Client: The target is a nuclear transport factor 2 family protein from Kineosporia, possibly a single domain of it: MSTALPTVIVQWLDRINHRDAQGAGECFAEDAVFHYAMPHPPVRGRDGIRGMFAGQAATYVKISWEVTAFAVDGPRVWMERVDRFFTAQGREIAIECAGVAEVHDGLITEVRDYVDLSTWEQRSKS

The starting binder is a nanobody: DVQLVESGGGLVQPGGSLRLSCAASESTYNMVNAAWYRQGPGEQRELVAVILIYDTTKYADSVKGRFTISRDNAKNMVYLLMSNLRPEDTAVYYCNRFLEEPWGQGTQVTVSS

Modelled complex:
């Protein structure tokens, strides 16, 4: 059994949780691919991925993504998370996510996340 | 390099509608988090609409309920559907990724009777 998340995954999530979009983007390979909600078209490239995280950081005053379960199988890191976002009005919006990250040479090369977008829409109403 | 092209503006009567489009010349300039801005005569540029991942949208109070931002990620296109236009919506409209200063030429929208 793998006993720990890869260092780059821990760094990525830490930077997300500090709303550090630049640092979060640097965890990704230059040509990385991020599927933020399969099967929607992905975000391609480190710069686009950084921009995606920057938009979240600018929108929410606090972000707290929590890994609740994981398994590591070679380059693949399977995770369940609860991704929590906090609005300026004090509301928490939490969404359950399952996904896989692929790690090569100390960088994330792909993420495929699965989320219930109908639930997100319902919870994000203000 | 990367070009941003805004289009779809024009002259329209009050109460009319227009659909603006924003195209990035390179698919590597990802527009998943996108924004529309506008600048009226003698005015500061203002944020009009934002679309984020999960299709989360935000609007300036002055356009809420009348404007709709959308995107087509496969085509790397962003749109602004403007309905029930008013003379105060007259401006040059610009797009870019959210938090990036717009650098396209913009598209003029003029609402006049």
């Amino acid at each position: 059994m793998s006993t720990a998340l890869p260092t780059v995954i821990v760094q990525w999530l830490d930077r997300i949780n500090h709303r550090d979009a630049q640092g979060a983007g640097e965890c990704f390979a230059e040509d990385a691919v991020f599927h933020y909600a399969m099967p929607h078209p992905p975000v391609r490239g480190r710069d686009g991925i950084r921009g995606m995280f920057a938009g979240q950081a600018a929108t929410y005053v606090k972000i707290s993504w929590e890994v609740t379960a994981f398994a590591v199988d070679g380059p693949r890191v399977w995770m369940e998370r609860v991704d929590r976002f906090f609005t300026a009005q004090g509301r928490e919006i939490a969404i359950e996510c399952a996904g896989v990250a692929e790690v090569h040479d100390g960088l994330i090369t792909e993420v495929r996340d699965y989320v219930d977008l109908s639930t997100w829409e319902q919870r994000s109403k203000s | 390099d990367v070009q941003l092209v805004e289009s779809g503006g024009g002259l329209v009567q009050p109460g009319g509608s227009l659909r603006l489009s924003c195209a990035a010349s390179e698919s590597t300039y990802n527009m998943v988090n996108a924004a529309w801005y506008r600048q009226g005569p003698g005015e500061q540029r203002e944020l009009v609409a934002v679309i984020l991942i999960y299709d989360t949208t935000k609007y300036a109070d002055s356009v809420k309920g009348r404007f709709t931002i959308s995107r087509d990620n496969a085509k790397n296109m962003v749109y602004l559907l403007m309905s029930n236009l008013r003379p105060e919506d007259t401006a040059v409209y610009y797009c870019n990724r959210f938090l990036e200063e717009p650098w396209g030429q913009g598209t003029q929208v003029t609402v006049s009777s």

Consultant: Every structure and effect discussed here is a prediction, with no binding measurements behind it.

Client: Numbering straight along each chain, what does Tyr54Lys in the nanobody's CDR2 do?

Consultant: It is predicted to impair binding severely. The tyrosine rests against the target's Tyr36, Ala37, Val115, Leu117 and Trp120, whereas the mutant has no reliable binding pose. A charged, flexible lysine probably suits this largely hydrophobic patch poorly.

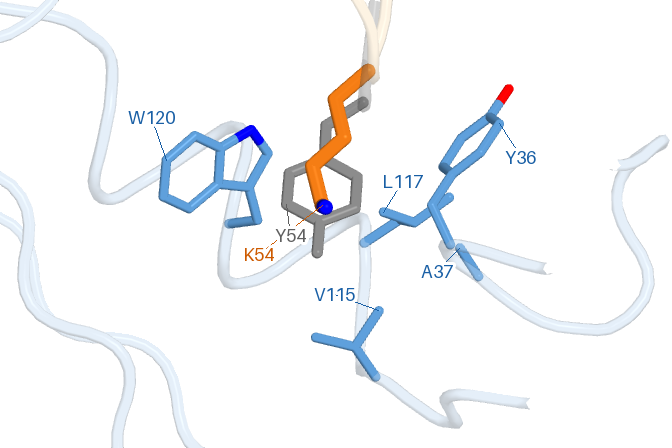
Tyr54Lys near target Tyr36, Val115, Leu117 and Trp120, with the old side chain gray, the new one orange and target residues blue. Dashes in these pictures mark polar contacts in a single prediction; the discussion ignores those that don't recur across predictions.

Client: And Asn30Asp, in CDR1?

Consultant: Predicted binding stays about the same. Both similarly shaped side chains lie against target Val43, so the added charge seems tolerated, although binder Leu52 loses touch with target Gly55.

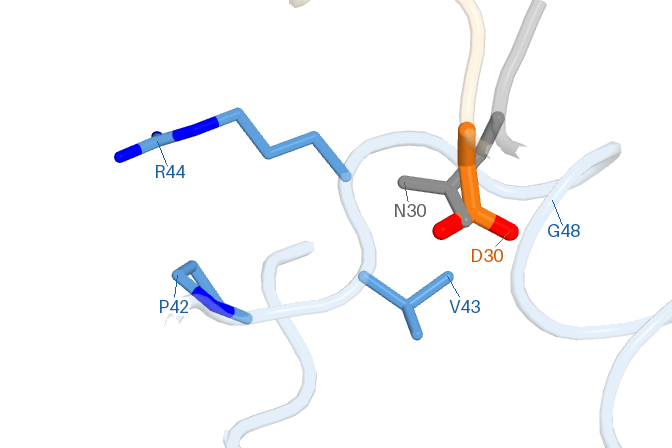
Asn30Asp beside target Pro42, Val43, Arg44 and Gly48.

Client: What about Tyr54Trp?

Consultant: This change is predicted to improve binding, and the mutant becomes the parent sequence. Tryptophan gives up target Ala37 but keeps the tyrosine's other partners, reaches the strand residues Phe85 and Ile95, and hydrogen-bonds to the backbone of Tyr36. The larger ring system likely fills the hydrophobic pocket more fully while also supplying a hydrogen-bond donor.

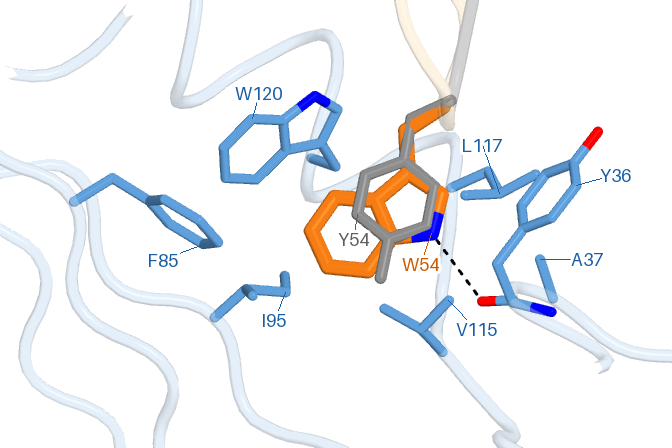
Tyr54Trp among target Tyr36, Phe85, Ile95, Val115, Leu117 and Trp120.

Client: How does Leu52Thr, also in CDR2, fare?

Consultant: The predictions have it impairing binding sharply. Leucine lies against Gly55 and Thr59 on a target helix; with threonine, no dependable pose emerges. The shorter, more polar side chain may fail to cover the surface that glycine leaves open.

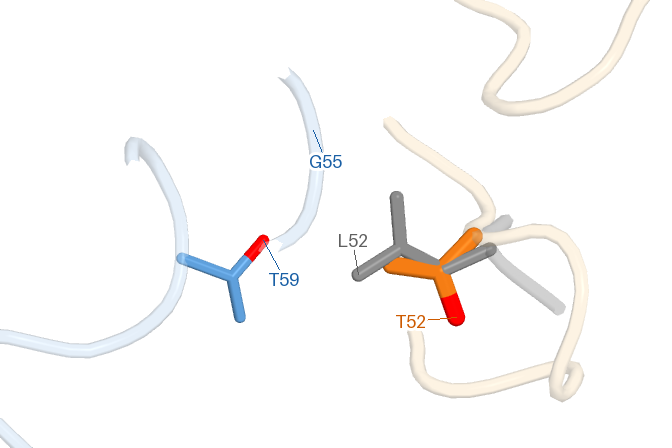
Leu52Thr with target Gly55 and Thr59.

Client: What happens with Asn33His in CDR1?

Consultant: Binding is predicted to be essentially unchanged. Asparagine hydrogen-bonds to the target backbone at Gly51 and Met52, while histidine simply leans on Met52. Those bonds appear replaceable, at least by this polar ring.

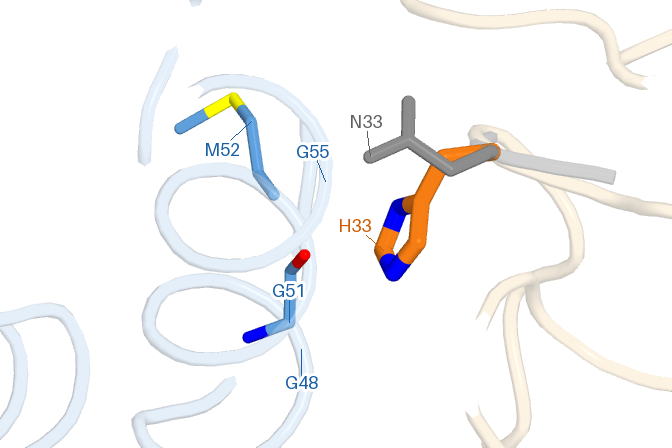
Asn33His near target Gly51, Met52 and Gly55.

Client: And Phe98Glu, in CDR3?

Consultant: That is predicted to impair binding. Phenylalanine covers target Gly55 and Ala58, but glutamate only grazes Gly51, Ala54 and Gly55, and binder Leu99 comes away from target Ala54 and Ala58. These small helix residues offer a carboxylate no countercharge, so a nonpolar face probably suits them better.

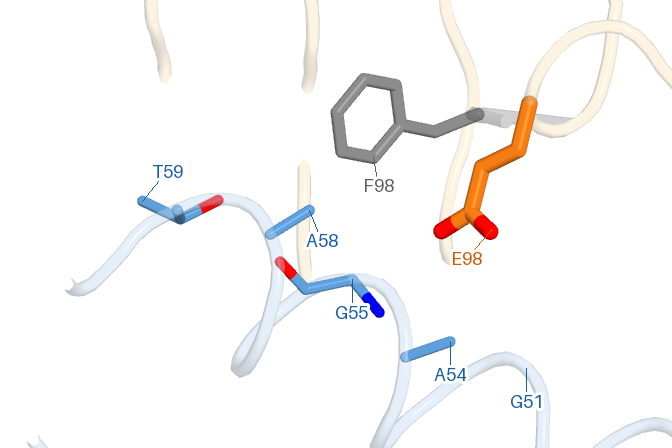
Phe98Glu beside target Gly51, Ala54, Gly55 and Ala58.

Client: What does Lys58Arg do in CDR2?

Consultant: It makes little difference to predicted binding. Lysine just brushes target Thr59, and arginine brushes Thr59 and Tyr60. The charge is retained, and neither engages the target much.

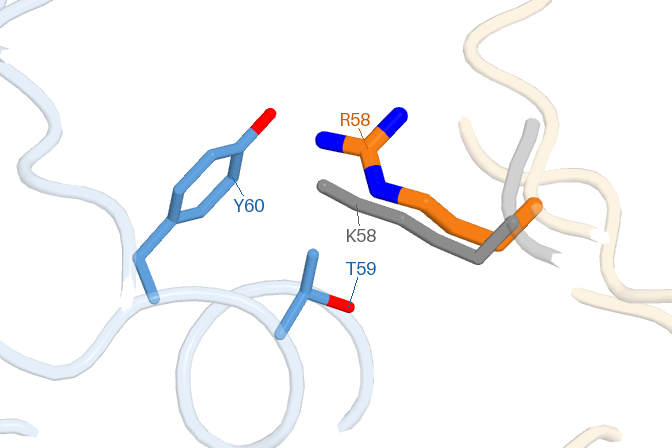
Lys58Arg with target Thr59 and Tyr60.

Client: How about Arg97Lys in CDR3?

Consultant: Predicted binding holds roughly steady. Arginine's salt bridge with target Asp47 dwindles to a faint contact, while the binder's framework Asn73 gains a hydrogen bond to target His40. Either the bridge contributes little or the new bond offsets its loss.

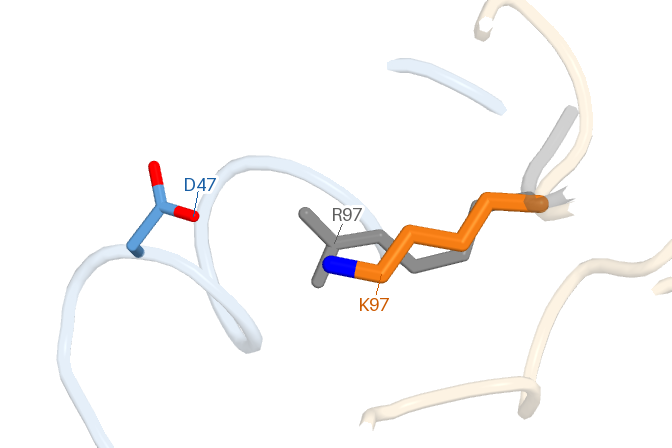
Arg97Lys beside target Asp47.

Client: And Asn33Leu?

Consultant: Leucine here is predicted to impair binding. It trades the backbone hydrogen bonds to target Gly51 and Met52 for packing against Met52, and binder Leu52 loses target Gly55. Histidine gives up the same bonds without penalty, so their loss alone is no explanation; polarity or shape may be the difference.

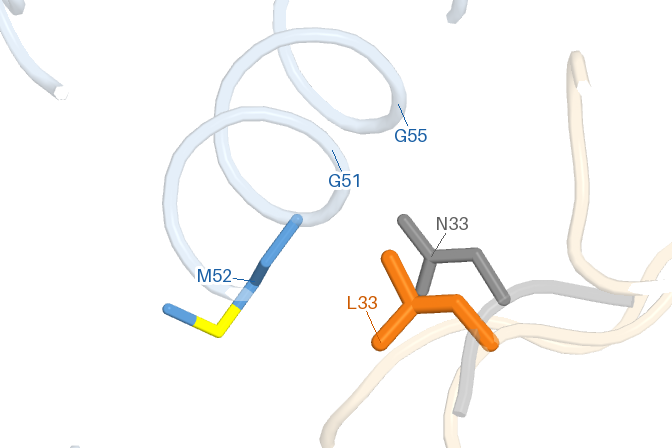
Asn33Leu near target Gly51, Met52 and Gly55.

Client: What comes of Trp54Met?

Consultant: It is expected to impair binding greatly. Methionine still meets target Tyr36, Val115, Leu117 and Trp120, but loses Phe85, Ile95 and the bond to the Tyr36 backbone. Hydrophobic character alone seems insufficient for this pocket.

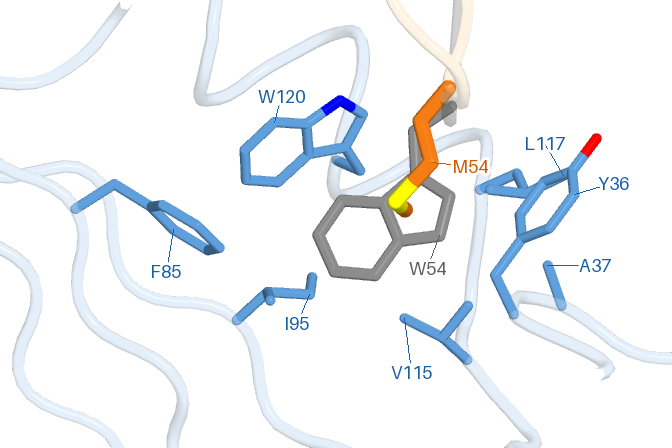
Trp54Met among target Tyr36, Phe85, Ile95, Val115, Leu117 and Trp120.

Client: What about Leu52Ala?

Consultant: This mutant is predicted to impair binding heavily. Alanine makes no lasting contact where leucine meets target Gly55 and Thr59. Binder Asn33 and Ile53 gain packing against target Met52 and Gln56, respectively, without making up for it. Since alanine is nonpolar, this suggests that reach matters here.

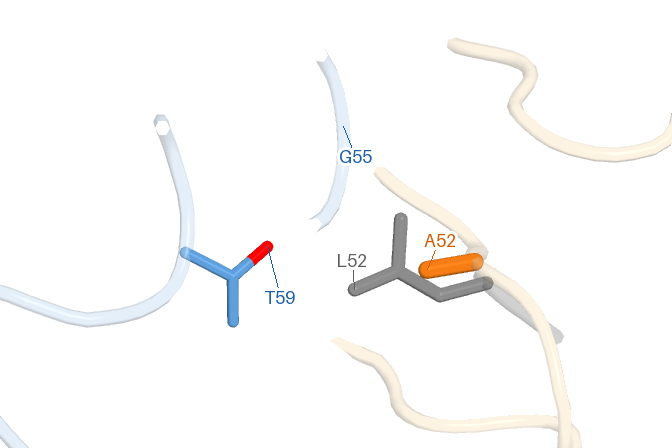
Leu52Ala with target Gly55 and Thr59.

Client: And Lys58Gln?

Consultant: No real shift in binding is predicted. Glutamine skims target Thr59 just as lysine does, so the positive charge looks dispensable.

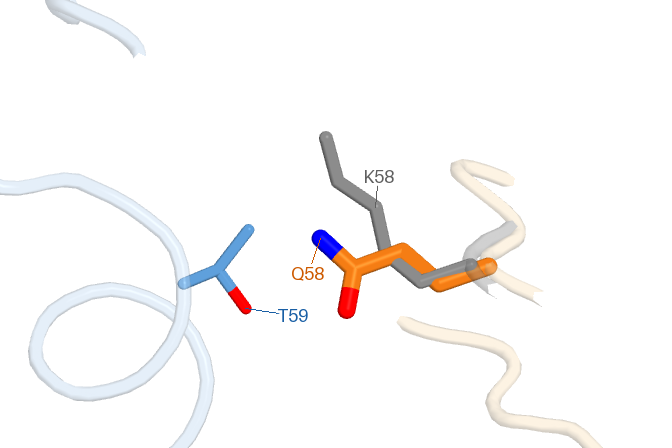
Lys58Gln beside target Thr59.

Client: How does Thr28Lys in CDR1 turn out?

Consultant: It leaves predicted binding much as it is. Neither side chain stays in contact with the target, which probably explains why the extra length and charge go unnoticed.

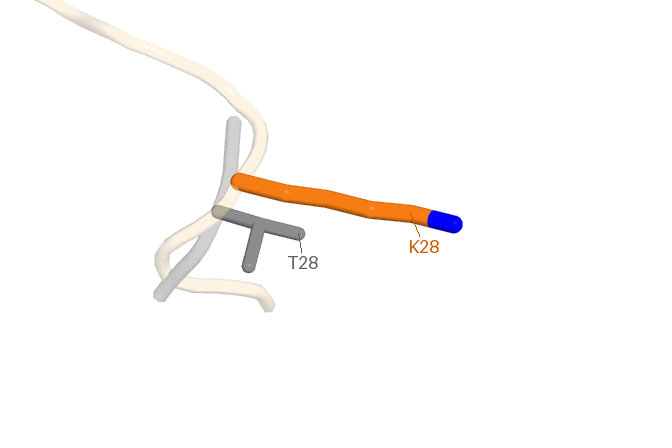
Thr28Lys, with the old binder overlaid on the new pose and no target residue near enough to draw.

Client: What does Arg97His do?

Consultant: The predicted effect is about neutral. Histidine drops the salt bridge to target Asp47 and only grazes Gly51. Elsewhere, binder Asn33 and Phe98 gain packing, Asn73 and Leu99 lose some, and binder Asp1 nears the similarly charged Asp47. Together with the lysine mutant, this suggests the bridge is optional.

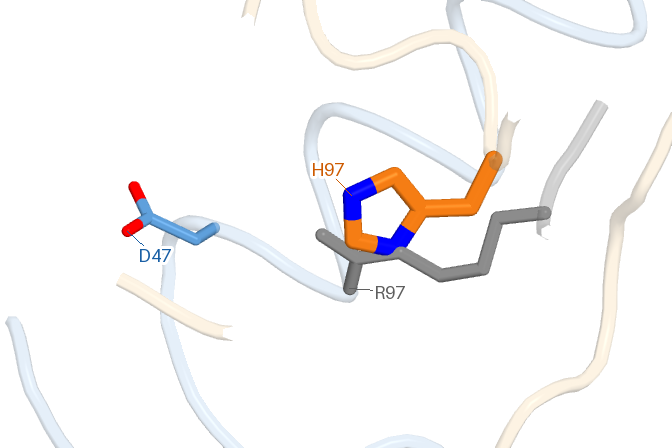
Arg97His beside target Asp47.

Client: And Ile53Phe, in CDR2?

Consultant: It is predicted to improve binding, so it joins Trp54 in the parent sequence. Phenylalanine keeps isoleucine's contacts with target Tyr36 and Met52 and extends to Gln56. Aromatic rings pair well with tyrosine and methionine, and the broader side chain probably fills this space more snugly.

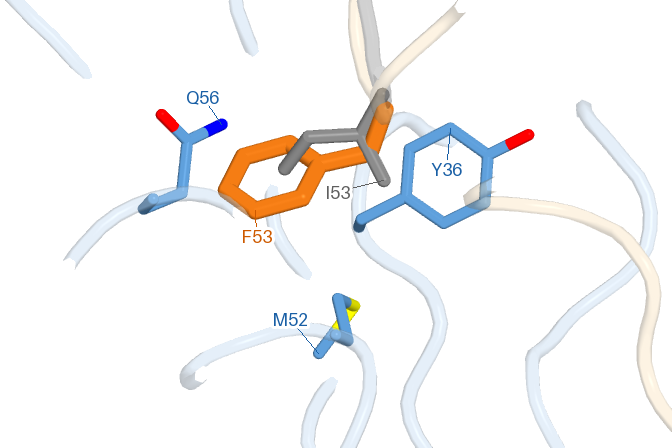
Ile53Phe with target Tyr36, Met52 and Gln56.

Client: What about Val32Phe in CDR1?

Consultant: The prediction is that it impairs binding badly. The ring keeps valine's partners, target Tyr36 and Val43, and adds Met52. However, binder Asn30 loses both its contact with target Val43 and a hydrogen bond to the Arg44 backbone, and binder Leu99 leaves target Ala54. The extra bulk may push neighboring residues off the surface.

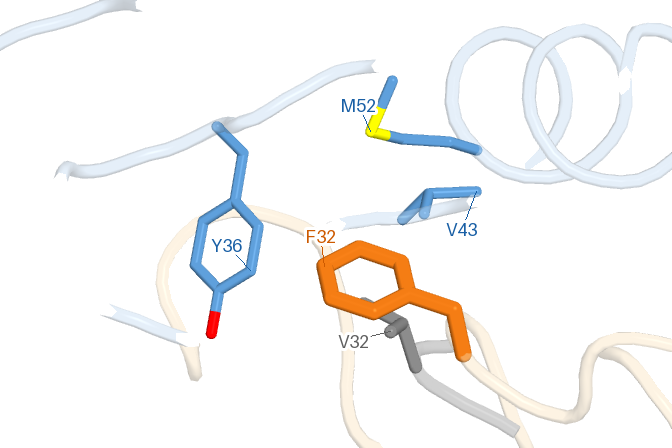
Val32Phe with target Tyr36, Val43 and Met52.

Client: What happens with Trp54Tyr in the present parent sequence?

Consultant: Restoring tyrosine is predicted to impair binding by a wide margin. It touches target Tyr36, Val115, Leu117 and Trp120 but, like methionine, misses Phe85, Ile95 and the backbone hydrogen bond. Tryptophan's advantage thus persists alongside binder Phe53, though whether reach or bonding matters more remains open.

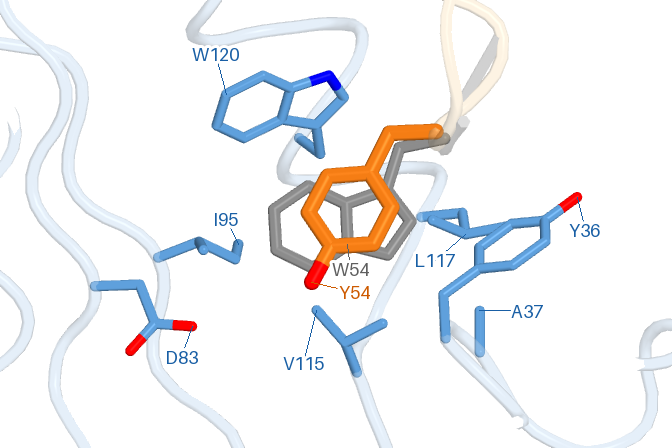
Trp54Tyr among target Tyr36, Ile95, Val115, Leu117 and Trp120.

Client: And Leu99Pro, in CDR3?

Consultant: Proline is predicted to improve binding and is carried into the parent sequence. It meets target Ala54 and Ala58 as leucine does, so its own contacts don't explain the gain. Binder Val32 now reaches target Met52, and framework Arg71 hydrogen-bonds to target Tyr36, while binder Asn30 loses its bond to the target's Arg44 backbone. Proline's restricted backbone may steady the loop and subtly reseat the nanobody.

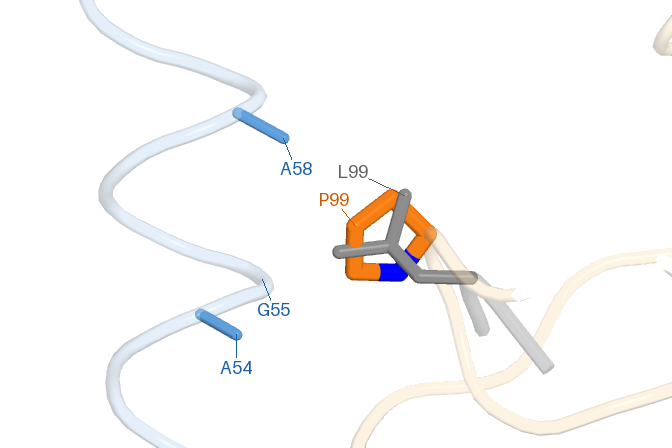
Leu99Pro beside target Ala54, Gly55 and Ala58.

Client: How does Leu52Phe fare?

Consultant: It is predicted to impair binding drastically. Leucine's fit against target Gly55 and Thr59 gives way to a complex with no trustworthy pose. With threonine and alanine apparently too small and phenylalanine perhaps too bulky, this position seems to need a close match in size and shape.

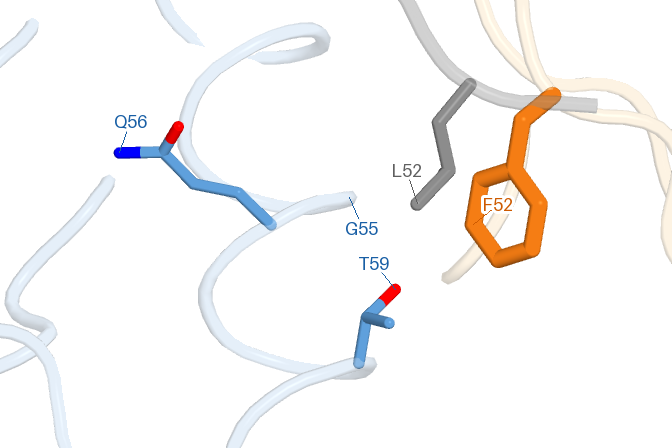
Leu52Phe near target Gly55, Gln56 and Thr59.

Client: Which design comes out best overall?

Consultant: The one combining Ile53Phe, Tyr54Trp and Leu99Pro. It is predicted to bind far better than the starting nanobody, with a confidently modelled interface.

Its sequence is: DVQLVESGGGLVQPGGSLRLSCAASESTYNMVNAAWYRQGPGEQRELVAVILFWDTTKYADSVKGRFTISRDNAKNMVYLLMSNLRPEDTAVYYCNRFPEEPWGQGTQVTVSS

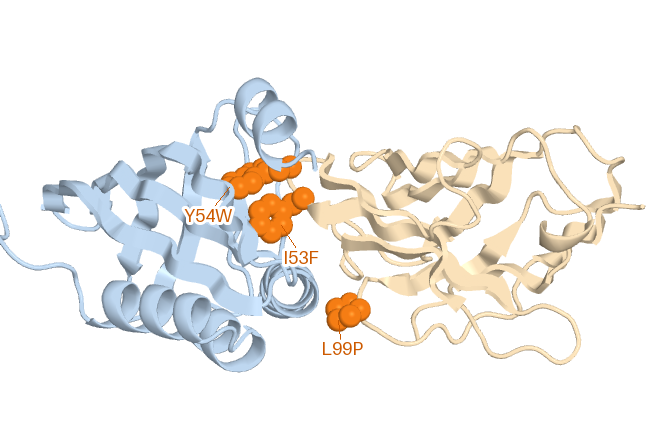
The final complex, with the target pale blue, the binder pale orange and side chains that differ from the start as orange spheres.

Client: So what does this target want from a binder?

Consultant: The predictions favor closely fitted hydrophobic side chains, above all in CDR2. Binder position 54 does best with tryptophan, which reaches target Phe85 and Ile95 and bonds to the Tyr36 backbone. Position 53 favors an aromatic ring against target Tyr36, Met52 and Gln56, and position 52 favors leucine over target Gly55 and Thr59.

Around that core, the predictions favor a compact valine at binder position 32 and a polar asparagine or histidine at 33. Phenylalanine at 98 and proline at 99 suit the small residues of the target helix. The final model also has hydrogen bonds from binder Thr56 to target Trp120 and from Arg71 and Asn73 to target Tyr36, plus a salt bridge from binder Glu100 to target Arg50, but none of those binder positions is varied here.

Binder positions 28, 30, 58 and 97 tolerate the changes tried, with no predicted gain. The predictions argue against lysine or smaller side chains at 54, shrinking or enlarging Leu52, bulk at 32, leucine at 33 and a negative charge at 98.